A tyrosine on one of the target's helices sits at the centre of this binding site, with aliphatic side chains around it and charged ones nearby. The target is a plasmid stabilization system protein from Campylobacterales, and the binder is an antibody Fv. Every structure and binding outcome described here is computed, not measured.

Target sequence: MQQTPYLSKDFLSQLDAILDFYSKDSIETTRAFYSELVERLKSISYMPYRFRKNKTINREDTRDLIFKGYVVVFRIEQDHIKILAIYKHNLTPYS

Starting design: VH: EVTLKESGPALVKPTQTLTLTCTFSGFSSSGSDVTAGWIRQPPGKALEWLANISFFDQKVYNPSLKNRLTISKDTSKNQVVLTMTNMDPVDTATYYCARSLGSIFYVWGQGTMVTVSS VL: DIQMTQSPSSLSASVGDRVTITCLASEDINKRLAWYQQKPGKAPKLLIYAASRLQSGVPSRFSGSGSGTDYTLTISSLQPEDFATYYCQQSKSLSLTFGGGTKVEIK

Computed backbone of the complex, before any changes:
Amino acid sequence: MQQTPYLSKDFLSQLDAILDFYSKDSIETTRAFYSELVERLKSISYMPYRFRKNKTINREDTRDLIFKGYVVVFRIEQDHIKILAIYKHNLTPYS
Amino acid sequence: EVTLKESGPALVKPTQTLTLTCTFSGFSSSGSDVTAGWIRQPPGKALEWLANISFFDQKVYNPSLKNRLTISKDTSKNQVVLTMTNMDPVDTATYYCARSLGSIFYVWGQGTMVTVSS
Amino acid sequence: DIQMTQSPSSLSASVGDRVTITCLASEDINKRLAWYQQKPGKAPKLLIYAASRLQSGVPSRFSGSGSGTDYTLTISSLQPEDFATYYCQQSKSLSLTFGGGTKVEIK
Repeated sequence: MQQTPYLSKDFLSQLDAILDFYSKDSIETTRAFYSELVERLKSISYMPYRFRKNKTINREDTRDLIFKGYVVVFRIEQDHIKILAIYKHNLTPYS
Repeated sequence: EVTLKESGPALVKPTQTLTLTCTFSGFSSSGSDVTAGWIRQPPGKALEWLANISFFDQKVYNPSLKNRLTISKDTSKNQVVLTMTNMDPVDTATYYCARSLGSIFYVWGQGTMVTVSS
Repeated sequence: DIQMTQSPSSLSASVGDRVTITCLASEDINKRLAWYQQKPGKAPKLLIYAASRLQSGVPSRFSGSGSGTDYTLTISSLQPEDFATYYCQQSKSLSLTFGGGTKVEIK
């Protein structure tokens, strides 16, 4: 399985909005957030079924990565991971 | 402290392909991300966005120029490269590269003037 | 494409004046807006992002506001170094667009 995930158009648009909004404090802090997210997304390809199933979509191949109060939805495909969406959870952040 | 510098030809003939290189300098010991975009500005005119490239090599192009543009990066050289085919005198402009975070351009190169003329 | 209409295209002002520049988007951009300053012969410089957030090192006399389609850059007391062209840029769409610019000149 390829380590580099495929990014959907929806994810790119949502990420851009999050980075724009998150940078309220500083560009440097937001760059750190972005760099950490990139490393987490690379790690999905290792045993990707270890992540919990997305309850809304409810498919075995569609899982959630929780990152700093954000939910990243991804699909496990034959030879790669496809990142479908990212959004902020309006509830208390999950640990 | 991160700086960008554009390099490429100052003069290009019509129909030729333009290749511009953006080189990043001044990374700290952990520098790695060459996420960037290209923006041009014809003399006396407004800024026009051309293309962006992300860490995962995801590329987004100005739809009106999509068939003429290719953006790529070489992380080992800290470079982002823009190629624009079939140059025309209307493409005469200053070309900037800029470091992006999301779609915010927070560090800009000095720009390079490209003249397209016979 | 989201079109950005900037007004005025130019204005003349004196040092100490309050200057207001507007940017109108063709559709709701949900505060996904940046402002850049460009001096003659120089690259643009980021002033404001997310419609209202000052970039580090930008003087507090600069402020941004707005929502939906209507956005404003304000310089509360114009200084000699503020004579420049200002551009807005939307990032709601992945197809980024700039406004036409506003040239602020000495009166």

Residues are numbered sequentially along each chain, not by an antibody scheme, and the target's central tyrosine is Tyr34. The starting design is the first lead.

## Step 1: Positions 35 and 103

Heavy-chain Thr35Pro/Ser103Asp scores far below the starting design. Thr35 originally grazes target Tyr34, and Ser103 grazes target Asp16; the variant has no reliable pose. Proline may distort the backbone, or aspartate may repel Asp16, but the paired changes cannot be separated.

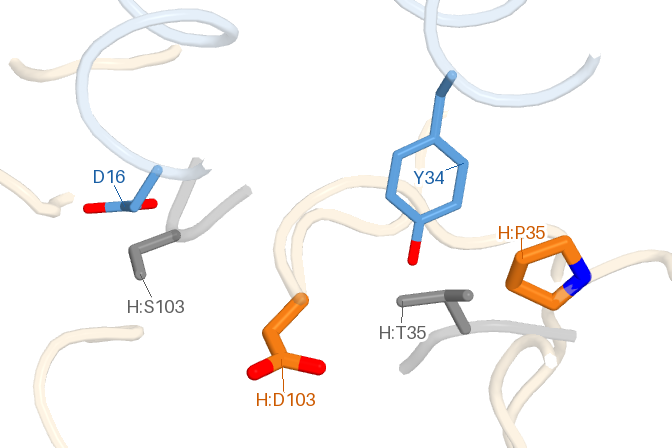
Heavy-chain Thr35Pro/Ser103Asp near target Asp16 and Tyr34, with old side chains gray, new ones orange and target residues blue. These views use one predicted model apiece and draw its polar contacts as dashes; some don't hold up in repeat predictions, and the text doesn't count them.

## Step 2: Positions 56 and 103

Heavy-chain Phe56Tyr/Ser103His underperforms the current lead in silico. Ser103 has little contact to lose, whereas Phe56 nestles among target Thr4, Pro5, Leu7, Val38, Leu41 and Lys42. The variant cannot be placed confidently. A hydroxyl may suit this largely nonpolar pocket poorly, though histidine could also be responsible.

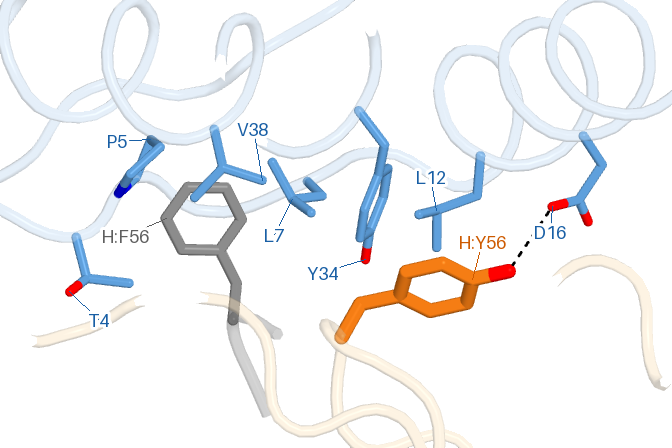
Heavy-chain Phe56Tyr with target residues including Pro5, Leu7 and Val38.

## Step 3: Positions 102 and 103

Heavy-chain Gly102Glu/Ser103Leu scores far below the current lead. Both original residues skim target Asp16, and Gly102 also approaches target Leu19. No dependable complex emerges, perhaps because larger side chains crowd the helix or glutamate repels Asp16.

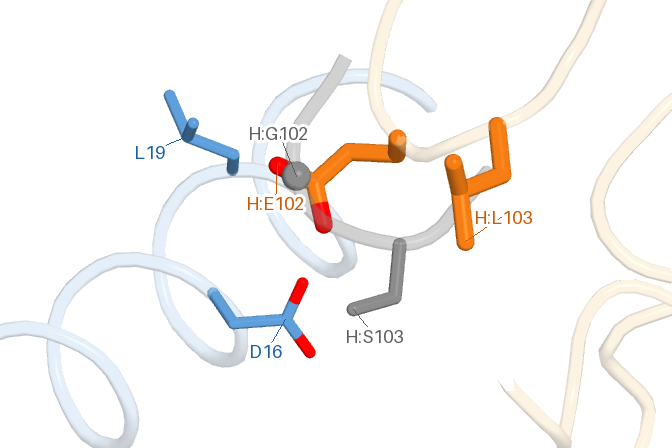
Heavy-chain Gly102Glu/Ser103Leu beside target Asp16 and Leu19.

## Step 4: A lysine in each chain

Heavy-chain Ser103Lys with light-chain Leu33Lys scores level with the current lead and is not kept. Like serine, Lys103 only brushes target Asp16, despite its complementary charge. Light-chain position 33 makes no lasting target contact in either form.

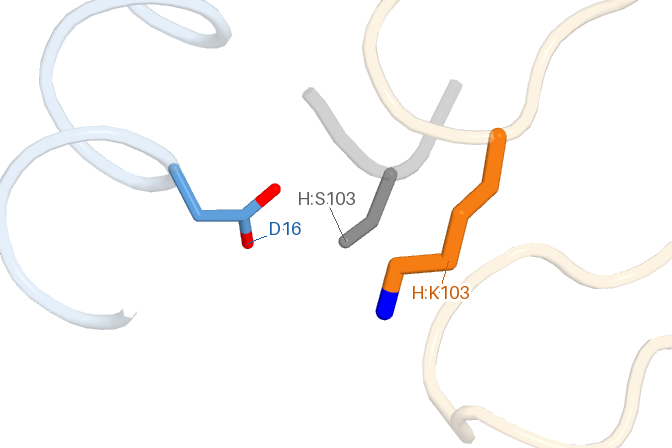
Heavy-chain Ser103Lys beside target Asp16.

## Step 5: Positions 55 and 106

Heavy-chain Phe55Pro/Tyr106Glu outperforms the starting design in silico and becomes the current lead. Phe55 lies against target Val38 and Lys42, while proline meets Val38 and Tyr34. Position 106 trades packing against target Ile27 for a salt bridge to target Arg31. The compact ring, the charge pair or both could explain the gain.

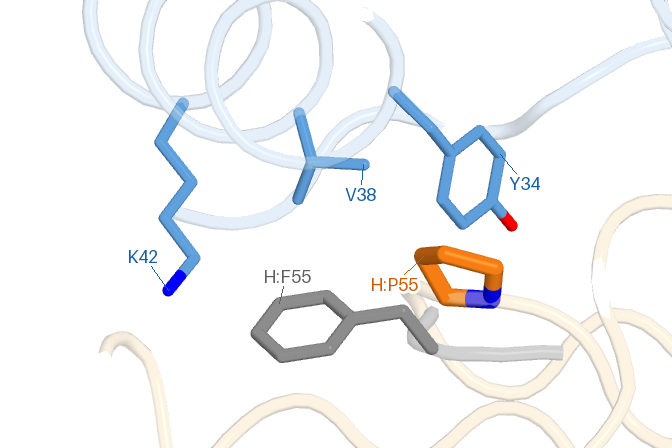
Heavy-chain Phe55Pro with target Tyr34, Val38 and Lys42.

## Step 6: Heavy-chain 106 and light-chain 53

Heavy-chain Glu106Tyr with light-chain Arg53Asn scores about the same as the current lead, which stays. Tyrosine replaces the salt bridge with packing against target Ile27 and Arg31. Asn53 still touches target Lys24 but lacks arginine's hydrogen bond to its backbone. Gains and losses may cancel.

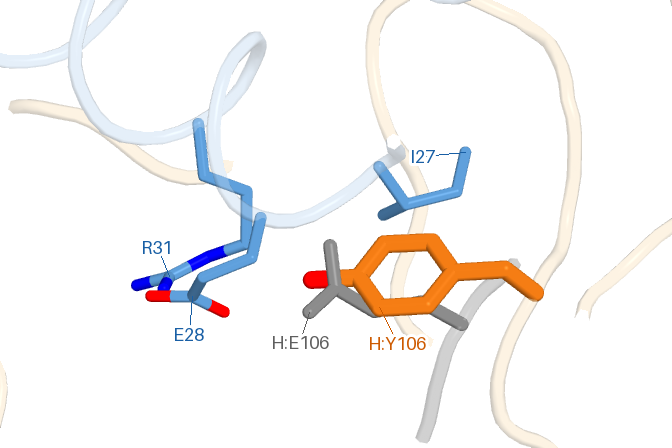
Heavy-chain Glu106Tyr with target Ile27, Glu28 and Arg31.

## Step 7: Position 56

In silico, heavy-chain Phe56Trp roughly matches the current lead, so phenylalanine stays. The larger ring reaches target Leu15 and Tyr34 while giving up Thr4 and Lys42. The pocket appears to accept another hydrophobic aromatic without rewarding its size.

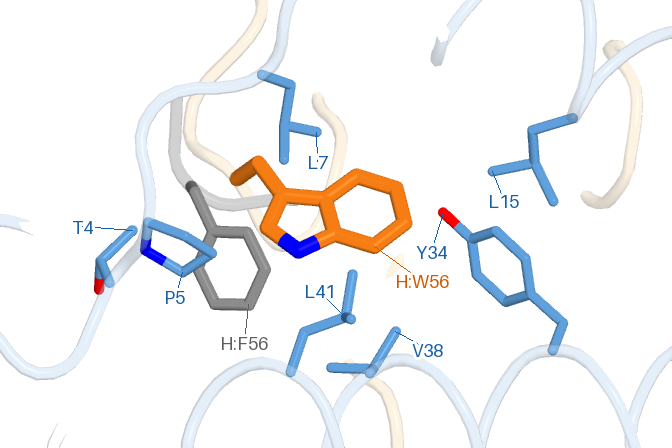
Heavy-chain Phe56Trp with target residues including Leu7, Leu15, Tyr34 and Leu41.

## Step 8: Positions 101 and 103

Heavy-chain Leu101Glu/Ser103Arg scores far below the current lead. In the lead, Leu101 rests against target Ile27, Thr30, Arg31 and Tyr34, and Ser103 hydrogen-bonds to target Asp16. The variant's placement is uncertain. Burying a carboxylate in leucine's place is probably costly, and arginine may disrupt the neighbouring hydrogen bond.

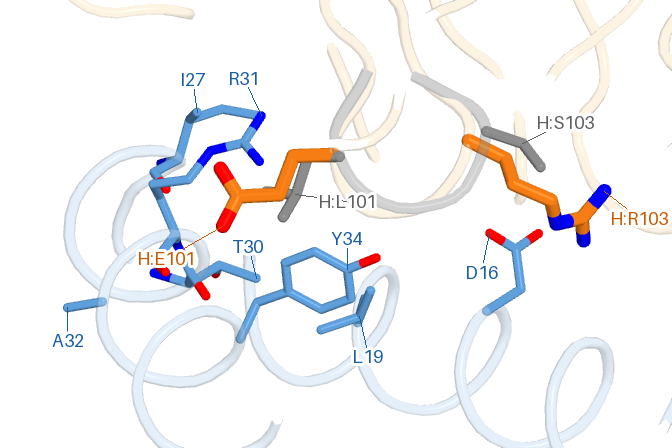
Heavy-chain Leu101Glu/Ser103Arg laid onto the earlier design's pose, near target Asp16, Ile27, Arg31 and Tyr34.

## Step 9: Positions 35 and 56

Heavy-chain Thr35Ser/Phe56Arg greatly underperforms the current lead in silico and yields no trustworthy pose. Serine removes a methyl group from a residue near target Tyr34. Arginine would bring charge among target Leu7, Val38 and Leu41, a plausible penalty that this pairing does not isolate.

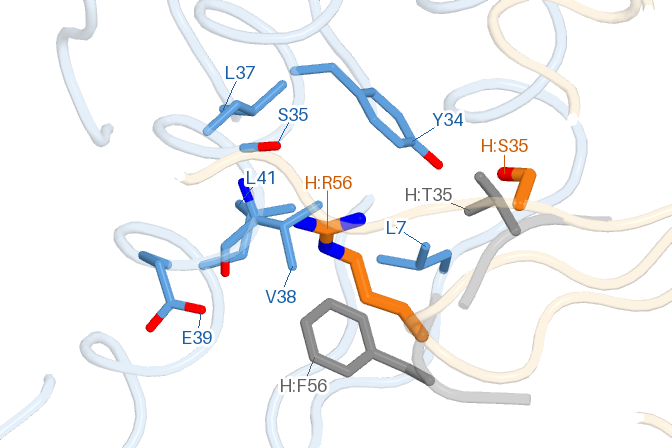
Heavy-chain Thr35Ser/Phe56Arg laid onto the earlier design's pose, near target Leu7, Tyr34, Val38 and Leu41.

## Step 10: Heavy-chain 33 and light-chain 49

Heavy-chain Asp33Asn with light-chain Tyr49Glu scores below the current lead. Where Asp33 scarcely reaches target Lys42, asparagine hydrogen-bonds to target Ser35, Glu39 and Lys42. Tyr49, however, covers target Ser23 and Ile27 and bonds to their backbones, while glutamate only hydrogen-bonds to Ser23. New polar contacts, which compete with water, may not repay the lost aromatic packing.

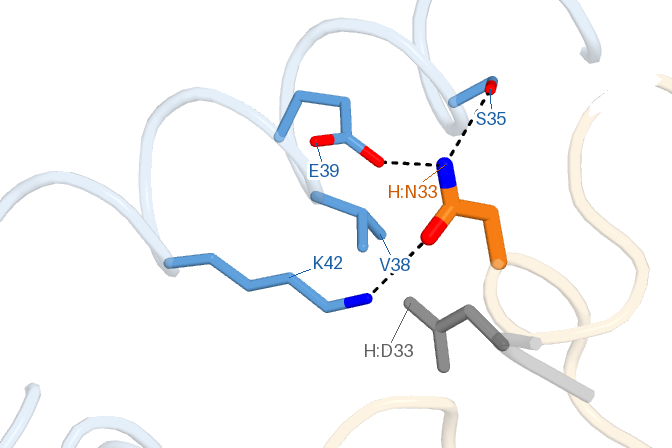
Heavy-chain Asp33Asn with target Ser35, Val38, Glu39 and Lys42.

## Step 11: Position 104

Heavy-chain Ile104Arg scores above the current lead and is carried forward. Isoleucine hardly touches target Asp20, whereas arginine forms a salt bridge with it. This lone change earns the credit, probably because its long, positive side chain complements the carboxylate.

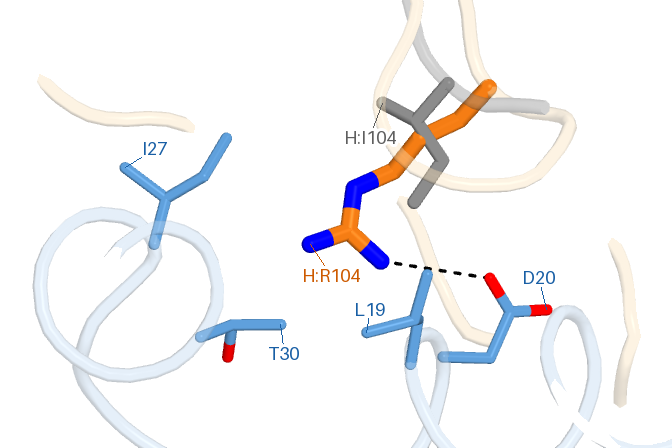
Heavy-chain Ile104Arg with target Leu19, Asp20, Ile27 and Thr30.

## Step 12: Heavy-chain 99 and light-chain 91

Heavy-chain Arg99Gln with light-chain Ser91Asp scores far below the current lead. Glutamine removes a like charge near target Arg31 but also forfeits packing against it. Ser91 hydrogen-bonds to target Asp20; aspartate loses that bond and sits near target Asp16. One repulsion seems to be exchanged for another, with contacts lost besides.

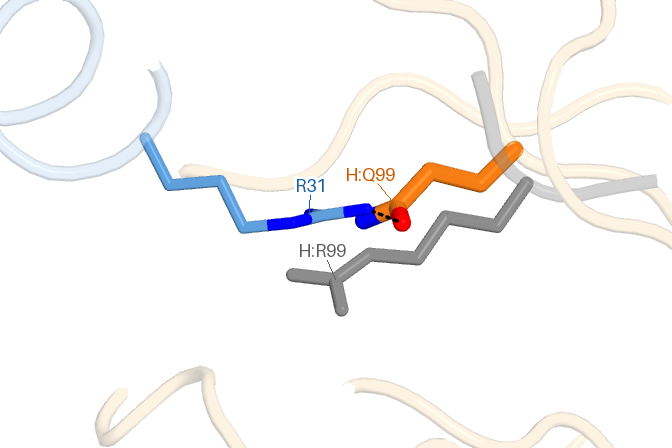
Heavy-chain Arg99Gln beside target Arg31.

## Step 13: Position 103

On its own, heavy-chain Ser103Gly underperforms the current lead in silico. Serine's hydrogen bond to target Asp16 gives way to a glancing contact. The bond therefore appears useful, although glycine may also loosen the loop.

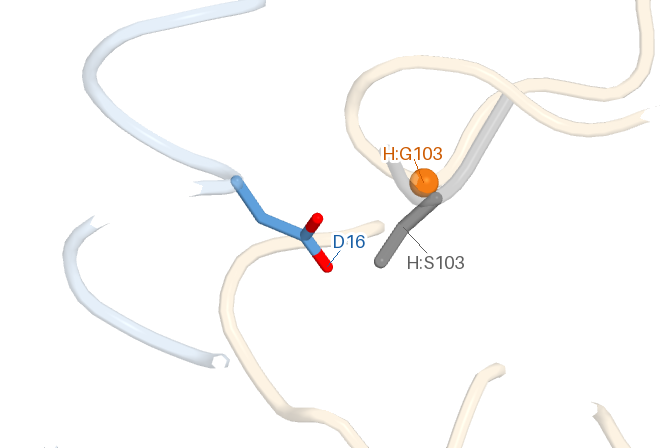
Heavy-chain Ser103Gly beside target Asp16.

## Step 14: Positions 100 and 102

With heavy-chain Ser100Trp/Gly102Asn, the design scores far below the current lead. In the lead, the Ser100 backbone hydrogen-bonds to target Arg31, and Gly102 lies near target Asp16 and Leu19. The variant finds no convincing pose, suggesting limited room at one or both positions.

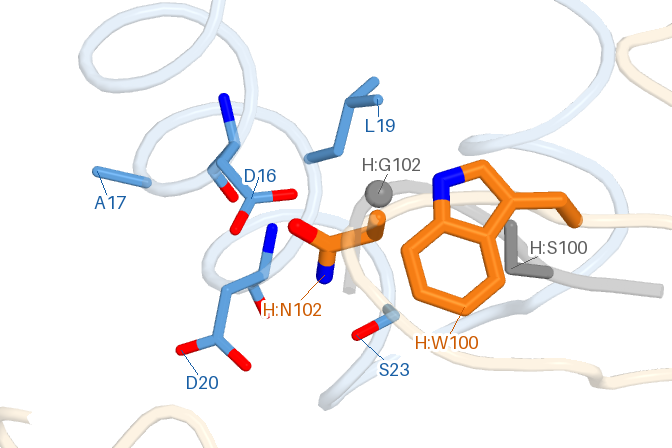
Heavy-chain Ser100Trp/Gly102Asn with target residues including Asp16, Leu19 and Asp20.

## Step 15: Positions 54 and 104

Heavy-chain Ser54Thr/Arg104Gly underperforms the current lead in silico by a wide margin, leaving the pose unresolved. Ser54 only skims target Leu12 and Tyr34, while Arg104 pairs with target Asp20. Glycine cannot make that salt bridge, though threonine's branching may also contribute to the drop.

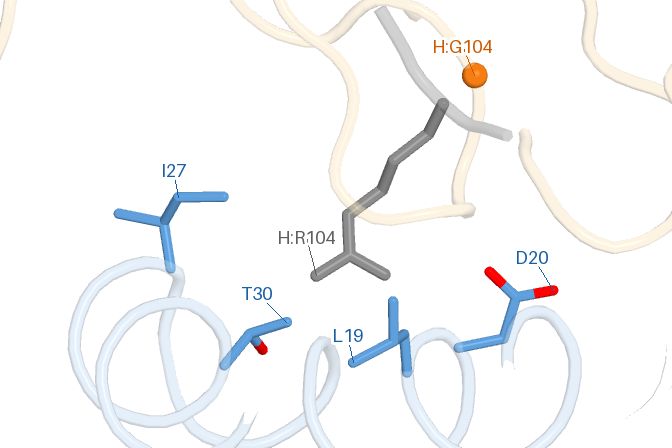
Heavy-chain Arg104Gly with target Leu19, Asp20, Ile27 and Thr30.

## Step 16: Positions 54 and 106

Heavy-chain Ser54Trp/Glu106Tyr scores far above the current lead and replaces it. Tryptophan presses against target Leu12 and Asp16, apparently filling space that serine leaves open. Tyr106 gives up the salt bridge to target Arg31 but packs against and hydrogen-bonds to it, keeping contact with target Ile27. The same tyrosine brings no net gain in step 6, which hints at a role for tryptophan, but neither change is tested alone.

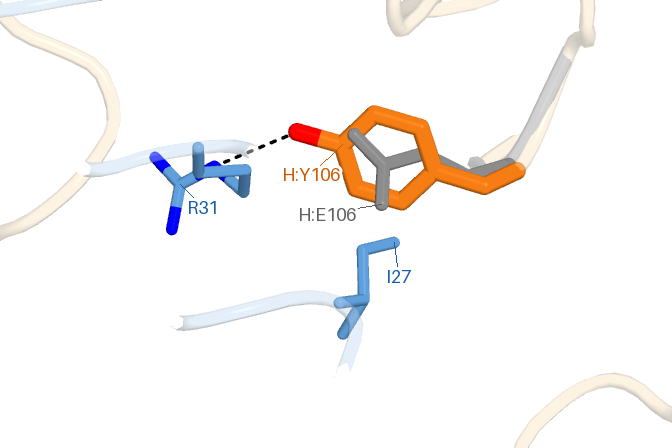
Heavy-chain Glu106Tyr with target Ile27 and Arg31.

## Step 17: Heavy-chain 101 and light-chain 94

Heavy-chain Leu101Asn with light-chain Leu94Val scores far below the current lead. Valine preserves the contacts with target Lys9, Leu12 and Ser13. Asn101 keeps only target Thr30, losing Ile27, Arg31 and Tyr34. Lost hydrophobic packing is a likely explanation, consistent with step 8, though valine cannot be excluded.

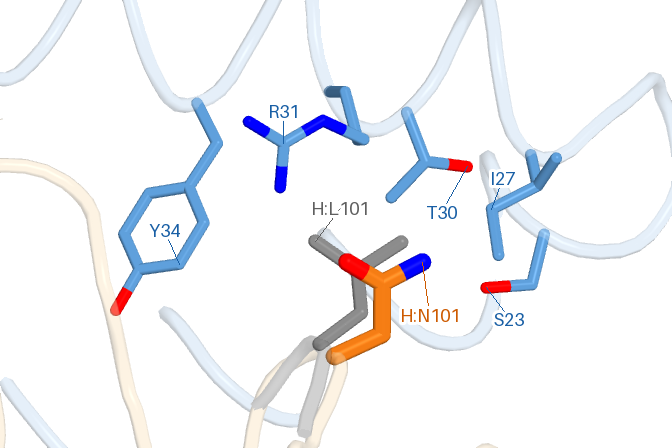
Heavy-chain Leu101Asn with target Ser23, Ile27, Thr30, Arg31 and Tyr34.

## The resulting design

The step 16 design ranks highest, scoring far above the start with a confidently predicted interface. It carries heavy-chain Ser54Trp/Phe55Pro/Ile104Arg, with position 106 back at its original tyrosine.

Final design: VH: EVTLKESGPALVKPTQTLTLTCTFSGFSSSGSDVTAGWIRQPPGKALEWLANIWPFDQKVYNPSLKNRLTISKDTSKNQVVLTMTNMDPVDTATYYCARSLGSRFYVWGQGTMVTVSS VL: DIQMTQSPSSLSASVGDRVTITCLASEDINKRLAWYQQKPGKAPKLLIYAASRLQSGVPSRFSGSGSGTDYTLTISSLQPEDFATYYCQQSKSLSLTFGGGTKVEIK

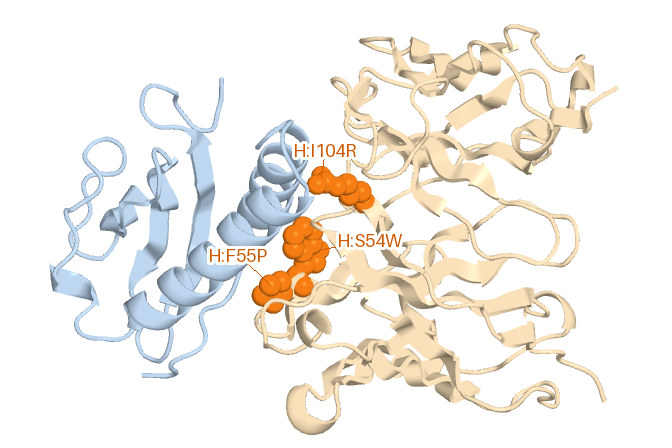
The whole final complex, with the target pale blue, the binder pale orange and side chains that differ from the start as orange spheres.

## What this target wants

The predictions favor a hydrophobic centre supplied by the heavy chain: leucine at 101 against target Ile27 and Tyr34, and phenylalanine or tryptophan at 56 among target Leu7, Val38 and Leu41. The best combination also places heavy-chain Trp54 on target Leu12, heavy-chain Pro55 on target Tyr34 and heavy-chain Tyr106 along target Arg31.

At the target's acidic Asp16 and Asp20, the predictions favor hydrogen-bond donors and well-placed positive charge, namely heavy-chain Ser103 and Arg104, respectively. They disfavor designs that add carboxylates beside this patch, put charged or polar residues in place of heavy-chain Phe56 or Leu101, or enlarge heavy-chain Gly102. These cautions rest on paired changes, so they are less certain than the preferences at 103 and 104.